The target is an HTH gntR-type domain-containing protein from Bacillota, and the binder is a nanobody of 120 residues. The site is a mostly helical surface on which acidic side chains lie among hydrophobic ones.

Target sequence: MQWKLTDDRPIWTQLTEQLTERIVSGVYPLGSRMPSVRDLAAQAGVNPNTMQRALAQLETDGLVATNRTAGRTVTENADAVEHVRLSLAEDKMELYVSGMATLGYTETQAAQMLLNRRKG

Starting nanobody: QVQLQESGGGLVQPGGSLRLSCAASGFTFSKGDLYWVRQAPEKGLEWVSTIMRRGGKKYYKDSVKGRFTVSRDNAKNTLYLQMNSLKPEDAAQYYCAARILTGGIYITYRGQGTQVTVSS

Structure prediction before any mutation:
């Protein structure tokens, strides 16, 4: 995965989203050691303090743990990752429903349109 | 402006029960995914339980399944954690957290915590 950062939203939020996606997709496996803050910041082209803020949010979400001797590791708790995957899916569905509502579609209509798209 | 206040912690004997509460303000409570996380001495933050916004689906860390119950009362803007059959390993500072849409961006907020102590 490449880092894809834009200037229309806070950088630390975009980093949080993209780090989370790497964990839920398995790019960073369960129980694995995270790259250092400095390495991640260099890869993304961001200030280390900004990356540190993004990692702090992942700790609050239960996706990473900090160990003073081992640095940061991805959680070994598969249920924690699954809950976050579902949360991200809920976010995507809410965005879709909200966007379709601005075009005048109800949630039911929007859902049926996705089903019809699959059959076509 | 977002405020999360935990309460209900205390000292209990092994096998005892406590009910934690988290009073929330400054956001639309029903639209938040709500979490309990905890921190024991010499350990990082550990995810405990989540209750999702839509549908109210509940998730638990394996070690607390069957003993802990998360719930929410959207009319009172309050998150709860019922903790039964408490063990010494459950002793920790317990934090309420919320994942909330703030200014078009999802952000996770965490309260100040409430202490749970389990001793004979």
């Amino acid at each position: 995965m490449q880092w894809k950062l834009t200037d229309d939203r806070p950088i630390w939020t975009q980093l949080t989203e993209q780090l989370t996606e790497r964990i839920v997709s398995g790019v960073y496996p369960l129980g694995s050691r995270m790259p250092s803050v400095r390495d991640l910041a260099a890869q993304a082209g961001v200030n280390p303090n900004t990356m540190q803020r993004a990692l702090a949010q992942l700790e609050t979400d239960g996706l990473v743990a900090t160990n003073r001797t081992a640095g940061r590791t991805v959680t070994e708790n598969a249920d924690a990752v699954e809950h976050v995957r579902l949360s991200l899916a809920e976010d995507k569905m809410e965005l879709y429903v909200s966007g379709m509502a601005t075009l005048g579609y109800t949630e039911t209509q929007a859902a049926q349109m996705l089903l019809n798209r699959r059959k076509g | 402006q977002v405020q999360l206040q935990e309460s209900g912690g205390g000292l209990v004997q092994p096998g005892g029960s406590l009910r934690l509460s988290c009073a929330a303000s400054g956001f639309t409570f029903s639209k938040g995914d709500l979490y309990w996380v905890r921190q024991a001495p010499e350990k990082g933050l550990e995810w405990v339980s989540t209750i999702m916004r839509r549908g109210g689906k509940k998730y638990y860390k394996d070690s607390v399944k069957g003993r802990f119950t998360v719930s929410r009362d959207n009319a009172k803007n309050t998150l709860y954690l019922q903790m039964n059959s408490l063990k010494p390993e459950d002793a920790a500072q317990y934090y309420c957290a919320a994942r909330i849409l703030t200014g078009g961006i999802y952000i996770t907020y965490r309260g100040q915590g409430t202490q749970v102590t389990v001793s004979s």

All structures and changes in binding described here are computed, not measured. Numbering is sequential along each chain and follows no antibody scheme. Each round makes one or more swaps in the best design so far, called the template.

At the start, the binder's R53 and R99 form salt bridges with target D91, while its Y35, W47, T50 and Y59 gather around target H83. In CDR3, I105 lies against target R9, P10 and T13, and I107 against target W12.

The first round makes the CDR3 swap R99→Y, and the variant is predicted to underperform the template. Arginine pairs with the carboxylate of target D91, a charge that tyrosine cannot balance. That loss is a plausible cause, but the variant cannot be placed reliably on the target, so its contacts are unknown.

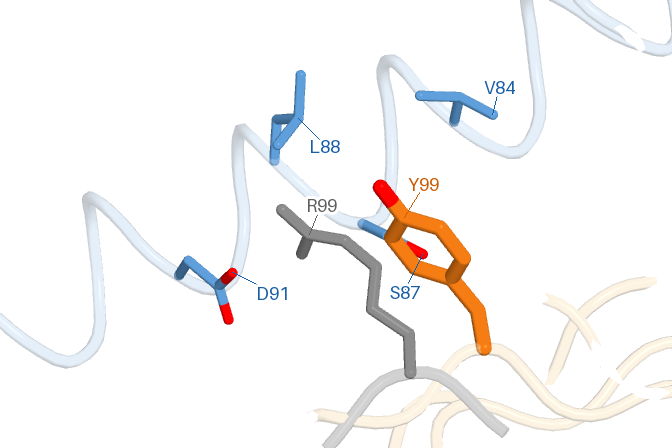
R99→Y beside target V84, S87, L88 and D91, with the old side chain in gray, the new one in orange and target residues in blue. These views use one predicted model apiece and draw its polar contacts as dashes; the description keeps to bonds found in a majority of the models.

In round two, L101→F in CDR3 renders the binder far more potent in predicted binding. Leucine has no steady contact here, whereas phenylalanine rests against target D91, E94 and L95, and the binder's R54 gains a salt bridge to target E90. The ring may help by seating the loop on L95 and the nonpolar stems of the acidic side chains. This variant becomes the template.

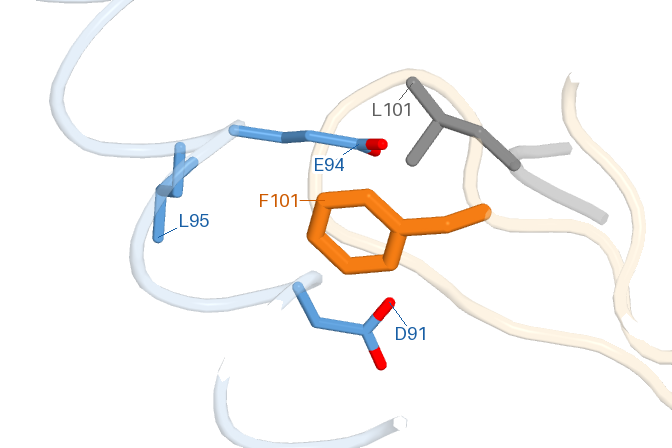
L101→F beside target D91, E94 and L95.

Between the template and the G32→A variant of round three, neither is clearly the better predicted binder. This CDR1 position makes no lasting contact with the target, with or without the added methyl group, and the template keeps glycine.

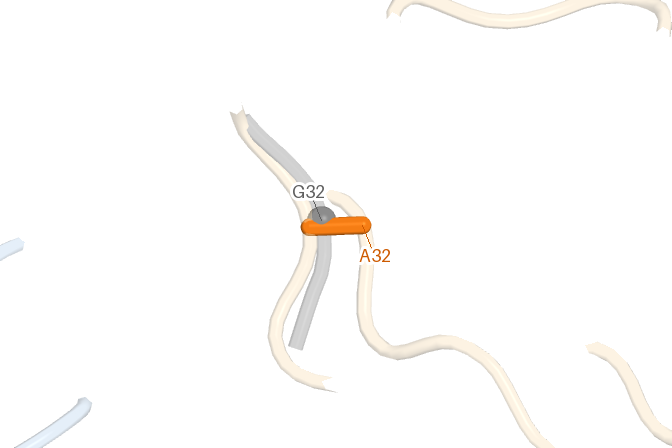
G32→A, with no target residue close enough to be drawn.

Round four pairs R53→I in CDR2 with R99→S, and its computed standing is far below the template's. In the template, R53 bridges to target D91 and E94, while R99 bridges to D91 and hydrogen-bonds to target S87. The variant has no dependable pose. Withdrawing both positive charges from an acidic patch probably hurts, though the two effects cannot be separated.

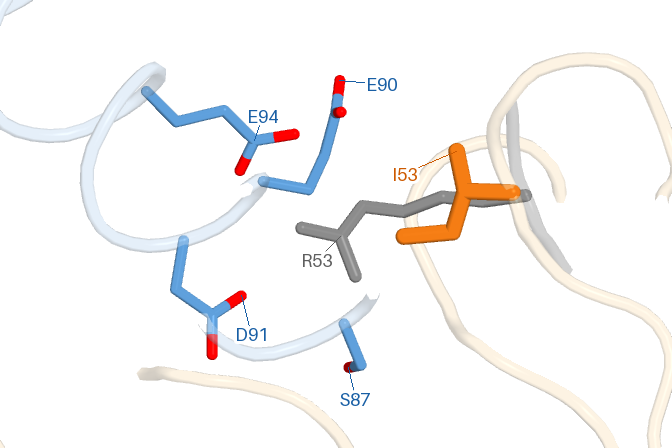
R53→I, with the variant laid onto the earlier design's pose, beside target S87, E90, D91 and E94.

R99→I, in round five, is predicted to make the binder far less potent. Isoleucine can supply neither the hydrogen bond to target S87 nor the salt bridge to D91, and again no trustworthy pose emerges. Since an aromatic and an aliphatic replacement both lose ground, bulk seems no substitute for arginine's charged tip.

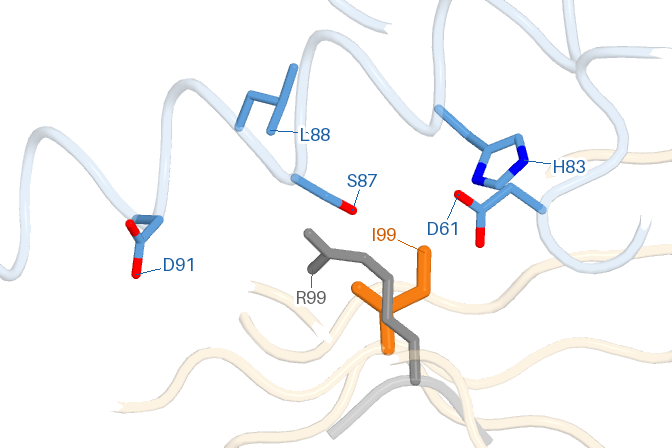
R99→I beside target D61, H83, S87, L88 and D91.

Round six combines Y59→F in CDR2 with Y106→F in CDR3, and of the two designs the template is probably the better predicted binder. Each swap removes a hydroxyl. F59 keeps tyrosine's contacts with target E82, H83 and L86, while the ring at 106 shifts from target T16 and L88 to D91. A nonpolar ring may be less comfortable beside a carboxylate, but the decline is uncertain and cannot be assigned to either swap.

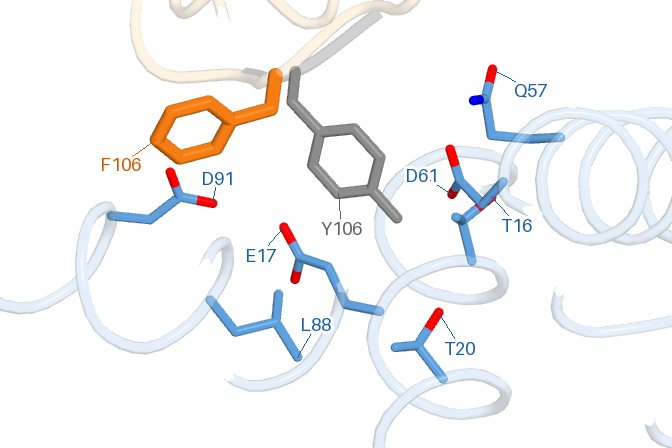
Y106→F beside target T16, L88, D91 and nearby residues.

With R53→K and R54→Y, both in CDR2, round seven is predicted to underperform the template by a wide margin. K53 keeps the bridge to target D91 and hydrogen-bonds to S87, but no longer reaches E90 or E94. Y54 only grazes target E90, with which arginine forms a salt bridge. The binder's R99 also turns from target D91 to D61. Keeping a charge at 53 apparently does not suffice to preserve this network.

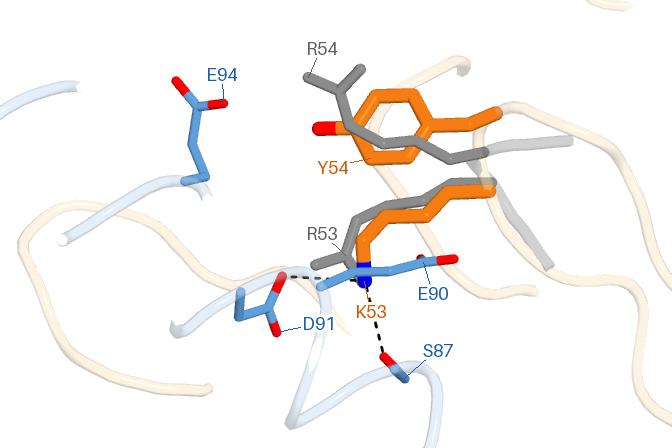
R53→K and R54→Y beside target S87, E90, D91 and E94.

In round eight, the CDR3 swap T108→Q weakens modelled binding. Threonine sits against target Q57 and T60, with a backbone hydrogen bond to Q57. Glutamine still touches and hydrogen-bonds to Q57 but leaves T60, and the binder's neighbouring I107 comes away from target W12. The shorter, branched side chain may hold this stretch closer to the surface.

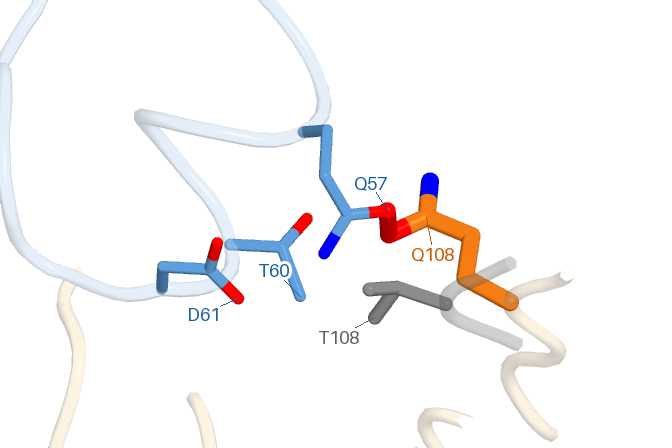
T108→Q beside target Q57, T60 and D61.

Of the template and the R53→Y variant of round nine, the template is by far the better predicted binder. Tyrosine finds no stable partner where arginine engages target E90, D91 and E94. The losses spread to CDR3, where R99, I107 and T108 give up interactions with target D91, W12 and Q57, respectively. This suggests that R53 helps position the nanobody as a whole.

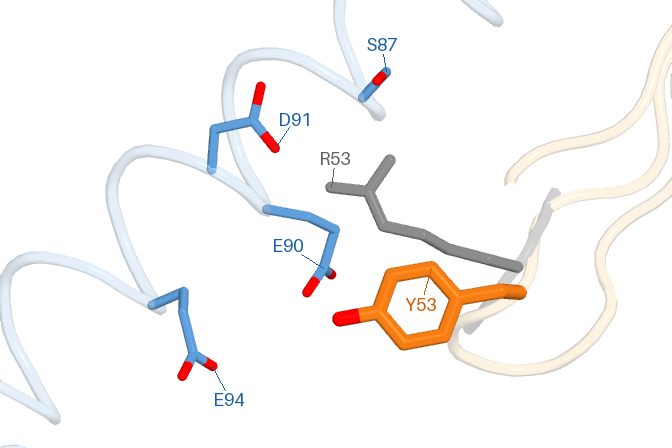
R53→Y beside target S87, E90, D91 and E94.

Round ten makes Y35→E in CDR1 and I107→L in CDR3, and in prediction falls far short of the template. Y35 lies against target D61 and H83, whereas glutamate scarcely reaches H83 and brings negative charge toward an acidic surface. Leucine, though the same size as isoleucine, branches differently and loses target W12. Either change could be responsible, and new contacts elsewhere, such as binder L45 against target T60, do not compensate.

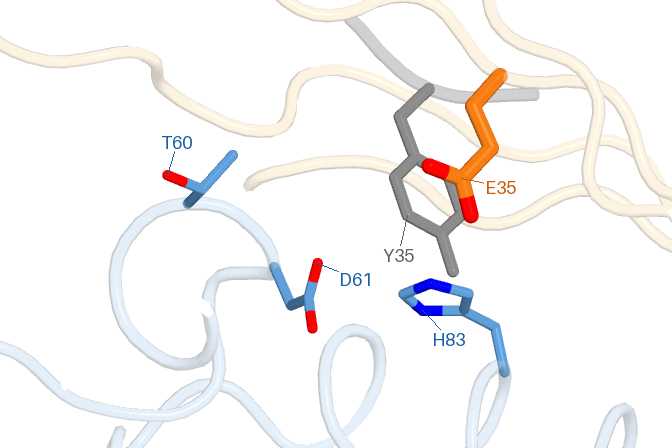
Y35→E beside target T60, D61 and H83.

In round eleven, R54→K and K57→V in CDR2 are expected to leave the binder far less potent. K54 retains the salt bridge to target E90, and V57 loses only a glancing contact with target L86. Farther away, the binder's I107 parts from target W12 while other contacts form. The local changes do not explain so large a drop.

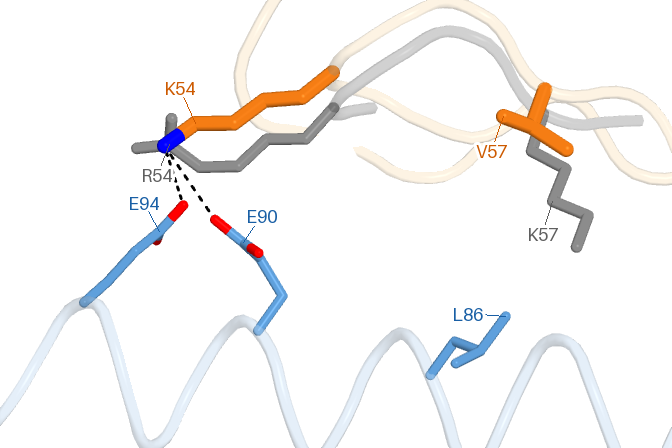
R54→K and K57→V beside target L86, E90 and E94.

Round twelve joins K58→T in CDR2 with Y106→S, and the better predicted binder is the variant. Position 58 has no steady contact before or after. At 106, the ring's packing against target T16 and L88 gives way to a backbone hydrogen bond to target Q57. A small residue may let the main chain approach, although neither swap is tested alone. Both enter the template.

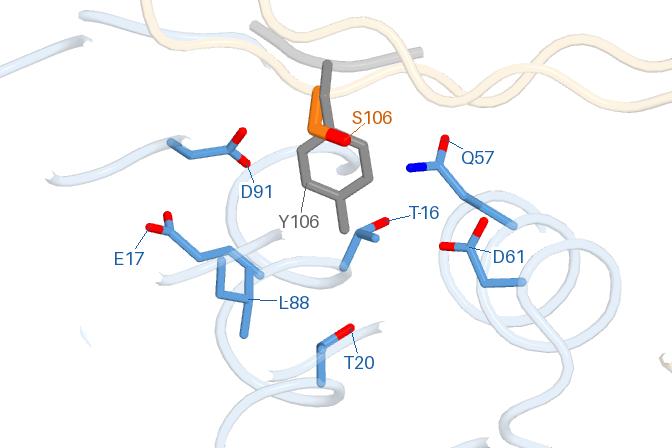
Y106→S beside target T16, Q57, L88 and nearby residues.

T28→P in CDR1 and I107→D, in round thirteen, are together predicted to underperform the new template. Neither residue at 28 engages the target, while aspartate at 107 loses the contact with target W12. A short, charged side chain is a poor partner for an indole face, which may explain the result, though an effect of proline on the backbone cannot be excluded.

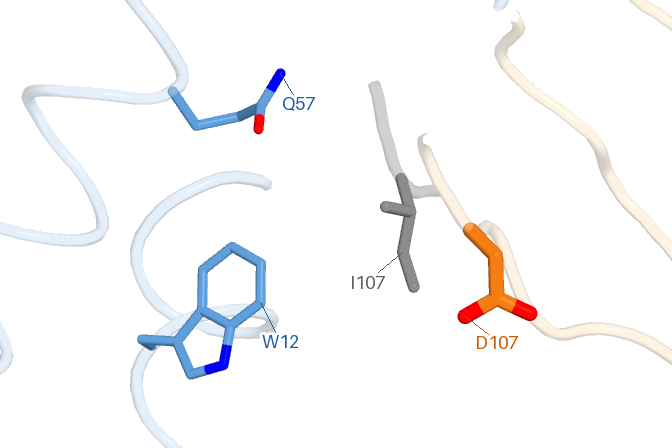
I107→D beside target W12 and Q57.

In round fourteen, R53→F lowers the binder's computed potency. Arginine bridges to target D91 and E94, lies along E90 and hydrogen-bonds to its backbone. Phenylalanine merely brushes E90. As with tyrosine, a ring seems unable to replace a long, positively charged hydrogen-bond donor.

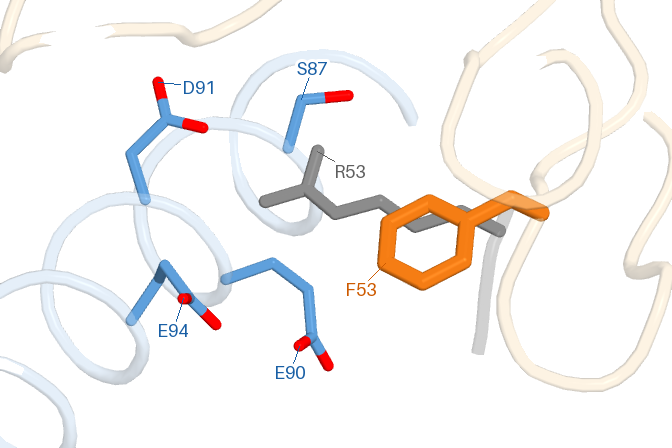
R53→F beside target S87, E90, D91 and E94.

Round fifteen sets the reversal F101→L against the template, and the two are predicted to bind about equally well. Phenylalanine touches target D91 and L95, and leucine now reaches both as well as E94, unlike in the starting design. What matters may therefore be hydrophobic contact with this patch, which either residue can provide in the present background. The template keeps F101.

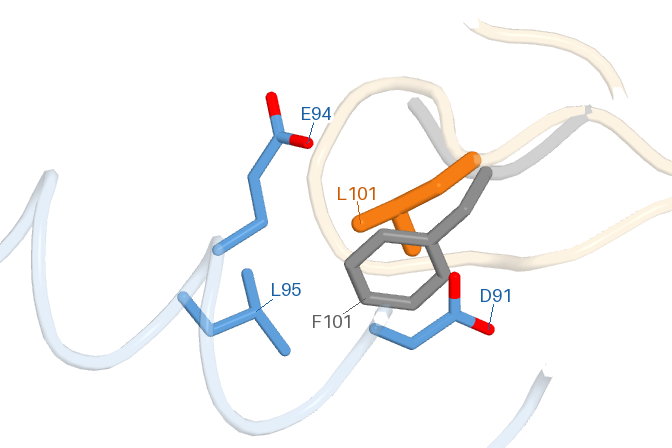
F101→L beside target D91, E94 and L95.

Round sixteen combines G32→A with S106→A, and the variant is predicted to outperform the template. A32 makes no steady contact, and A106 keeps the backbone hydrogen bond to target Q57, which needs no side-chain hydroxyl. The binder's Y35 gains contact with target T60, and its R53 a hydrogen bond to the backbone of target S87. The neutral result of round three points toward S106→A as the cause, but that comparison uses a different template. Both swaps are kept.

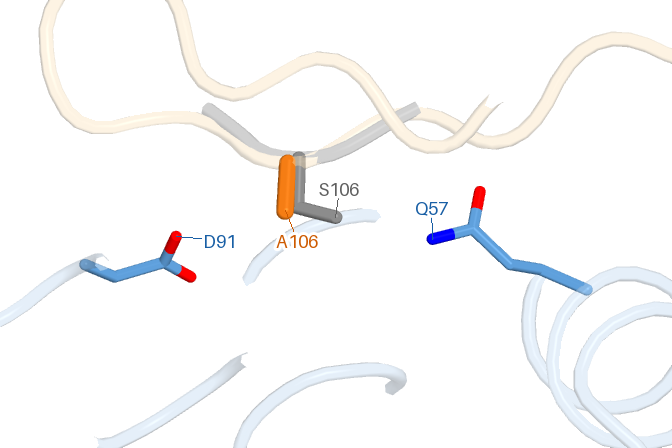
S106→A beside target Q57 and D91.

This variant is the best overall and is predicted to bind far better than the start, from which it differs by G32→A, K58→T, L101→F and Y106→A.

Final nanobody: QVQLQESGGGLVQPGGSLRLSCAASGFTFSKADLYWVRQAPEKGLEWVSTIMRRGGKTYYKDSVKGRFTVSRDNAKNTLYLQMNSLKPEDAAQYYCAARIFTGGIAITYRGQGTQVTVSS

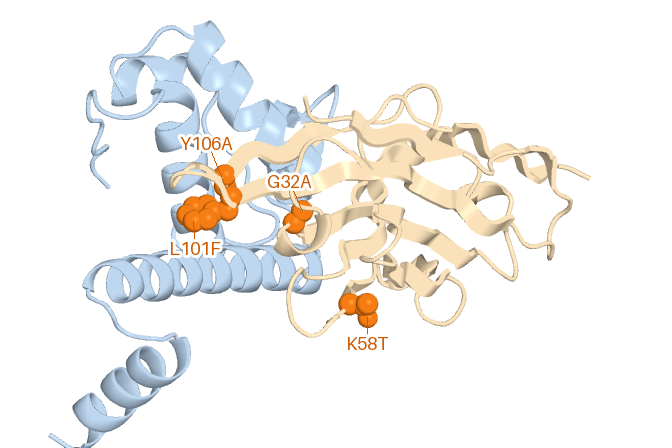
The whole final complex, with the target in pale blue, the binder in pale orange and the side chains that differ from the start as orange spheres.

The predictions favor a binder that meets the target's acidic E90, D91 and E94 with arginines at 53 and 99, and probably at 54, which is changed only alongside other positions. Beside these charges they favor a hydrophobic residue at 101 that reaches target L95, as phenylalanine does in both backgrounds compared. The binder's Y35, W47, T50 and Y59 enclose target H83. Along CDR3, the preferred designs carry a small residue at 106 with a backbone hydrogen bond to target Q57, isoleucine at 107 against target W12, and threonine at 108 against target Q57 and T60. The predictions disfavor uncharged residues at 53 or 99, glutamine at 108 and, on the weaker evidence of paired swaps, acidic residues at 35 or 107. Even arginine to lysine and isoleucine to leucine appear only in poorer variants, so reach and shape may matter along with charge and hydrophobicity.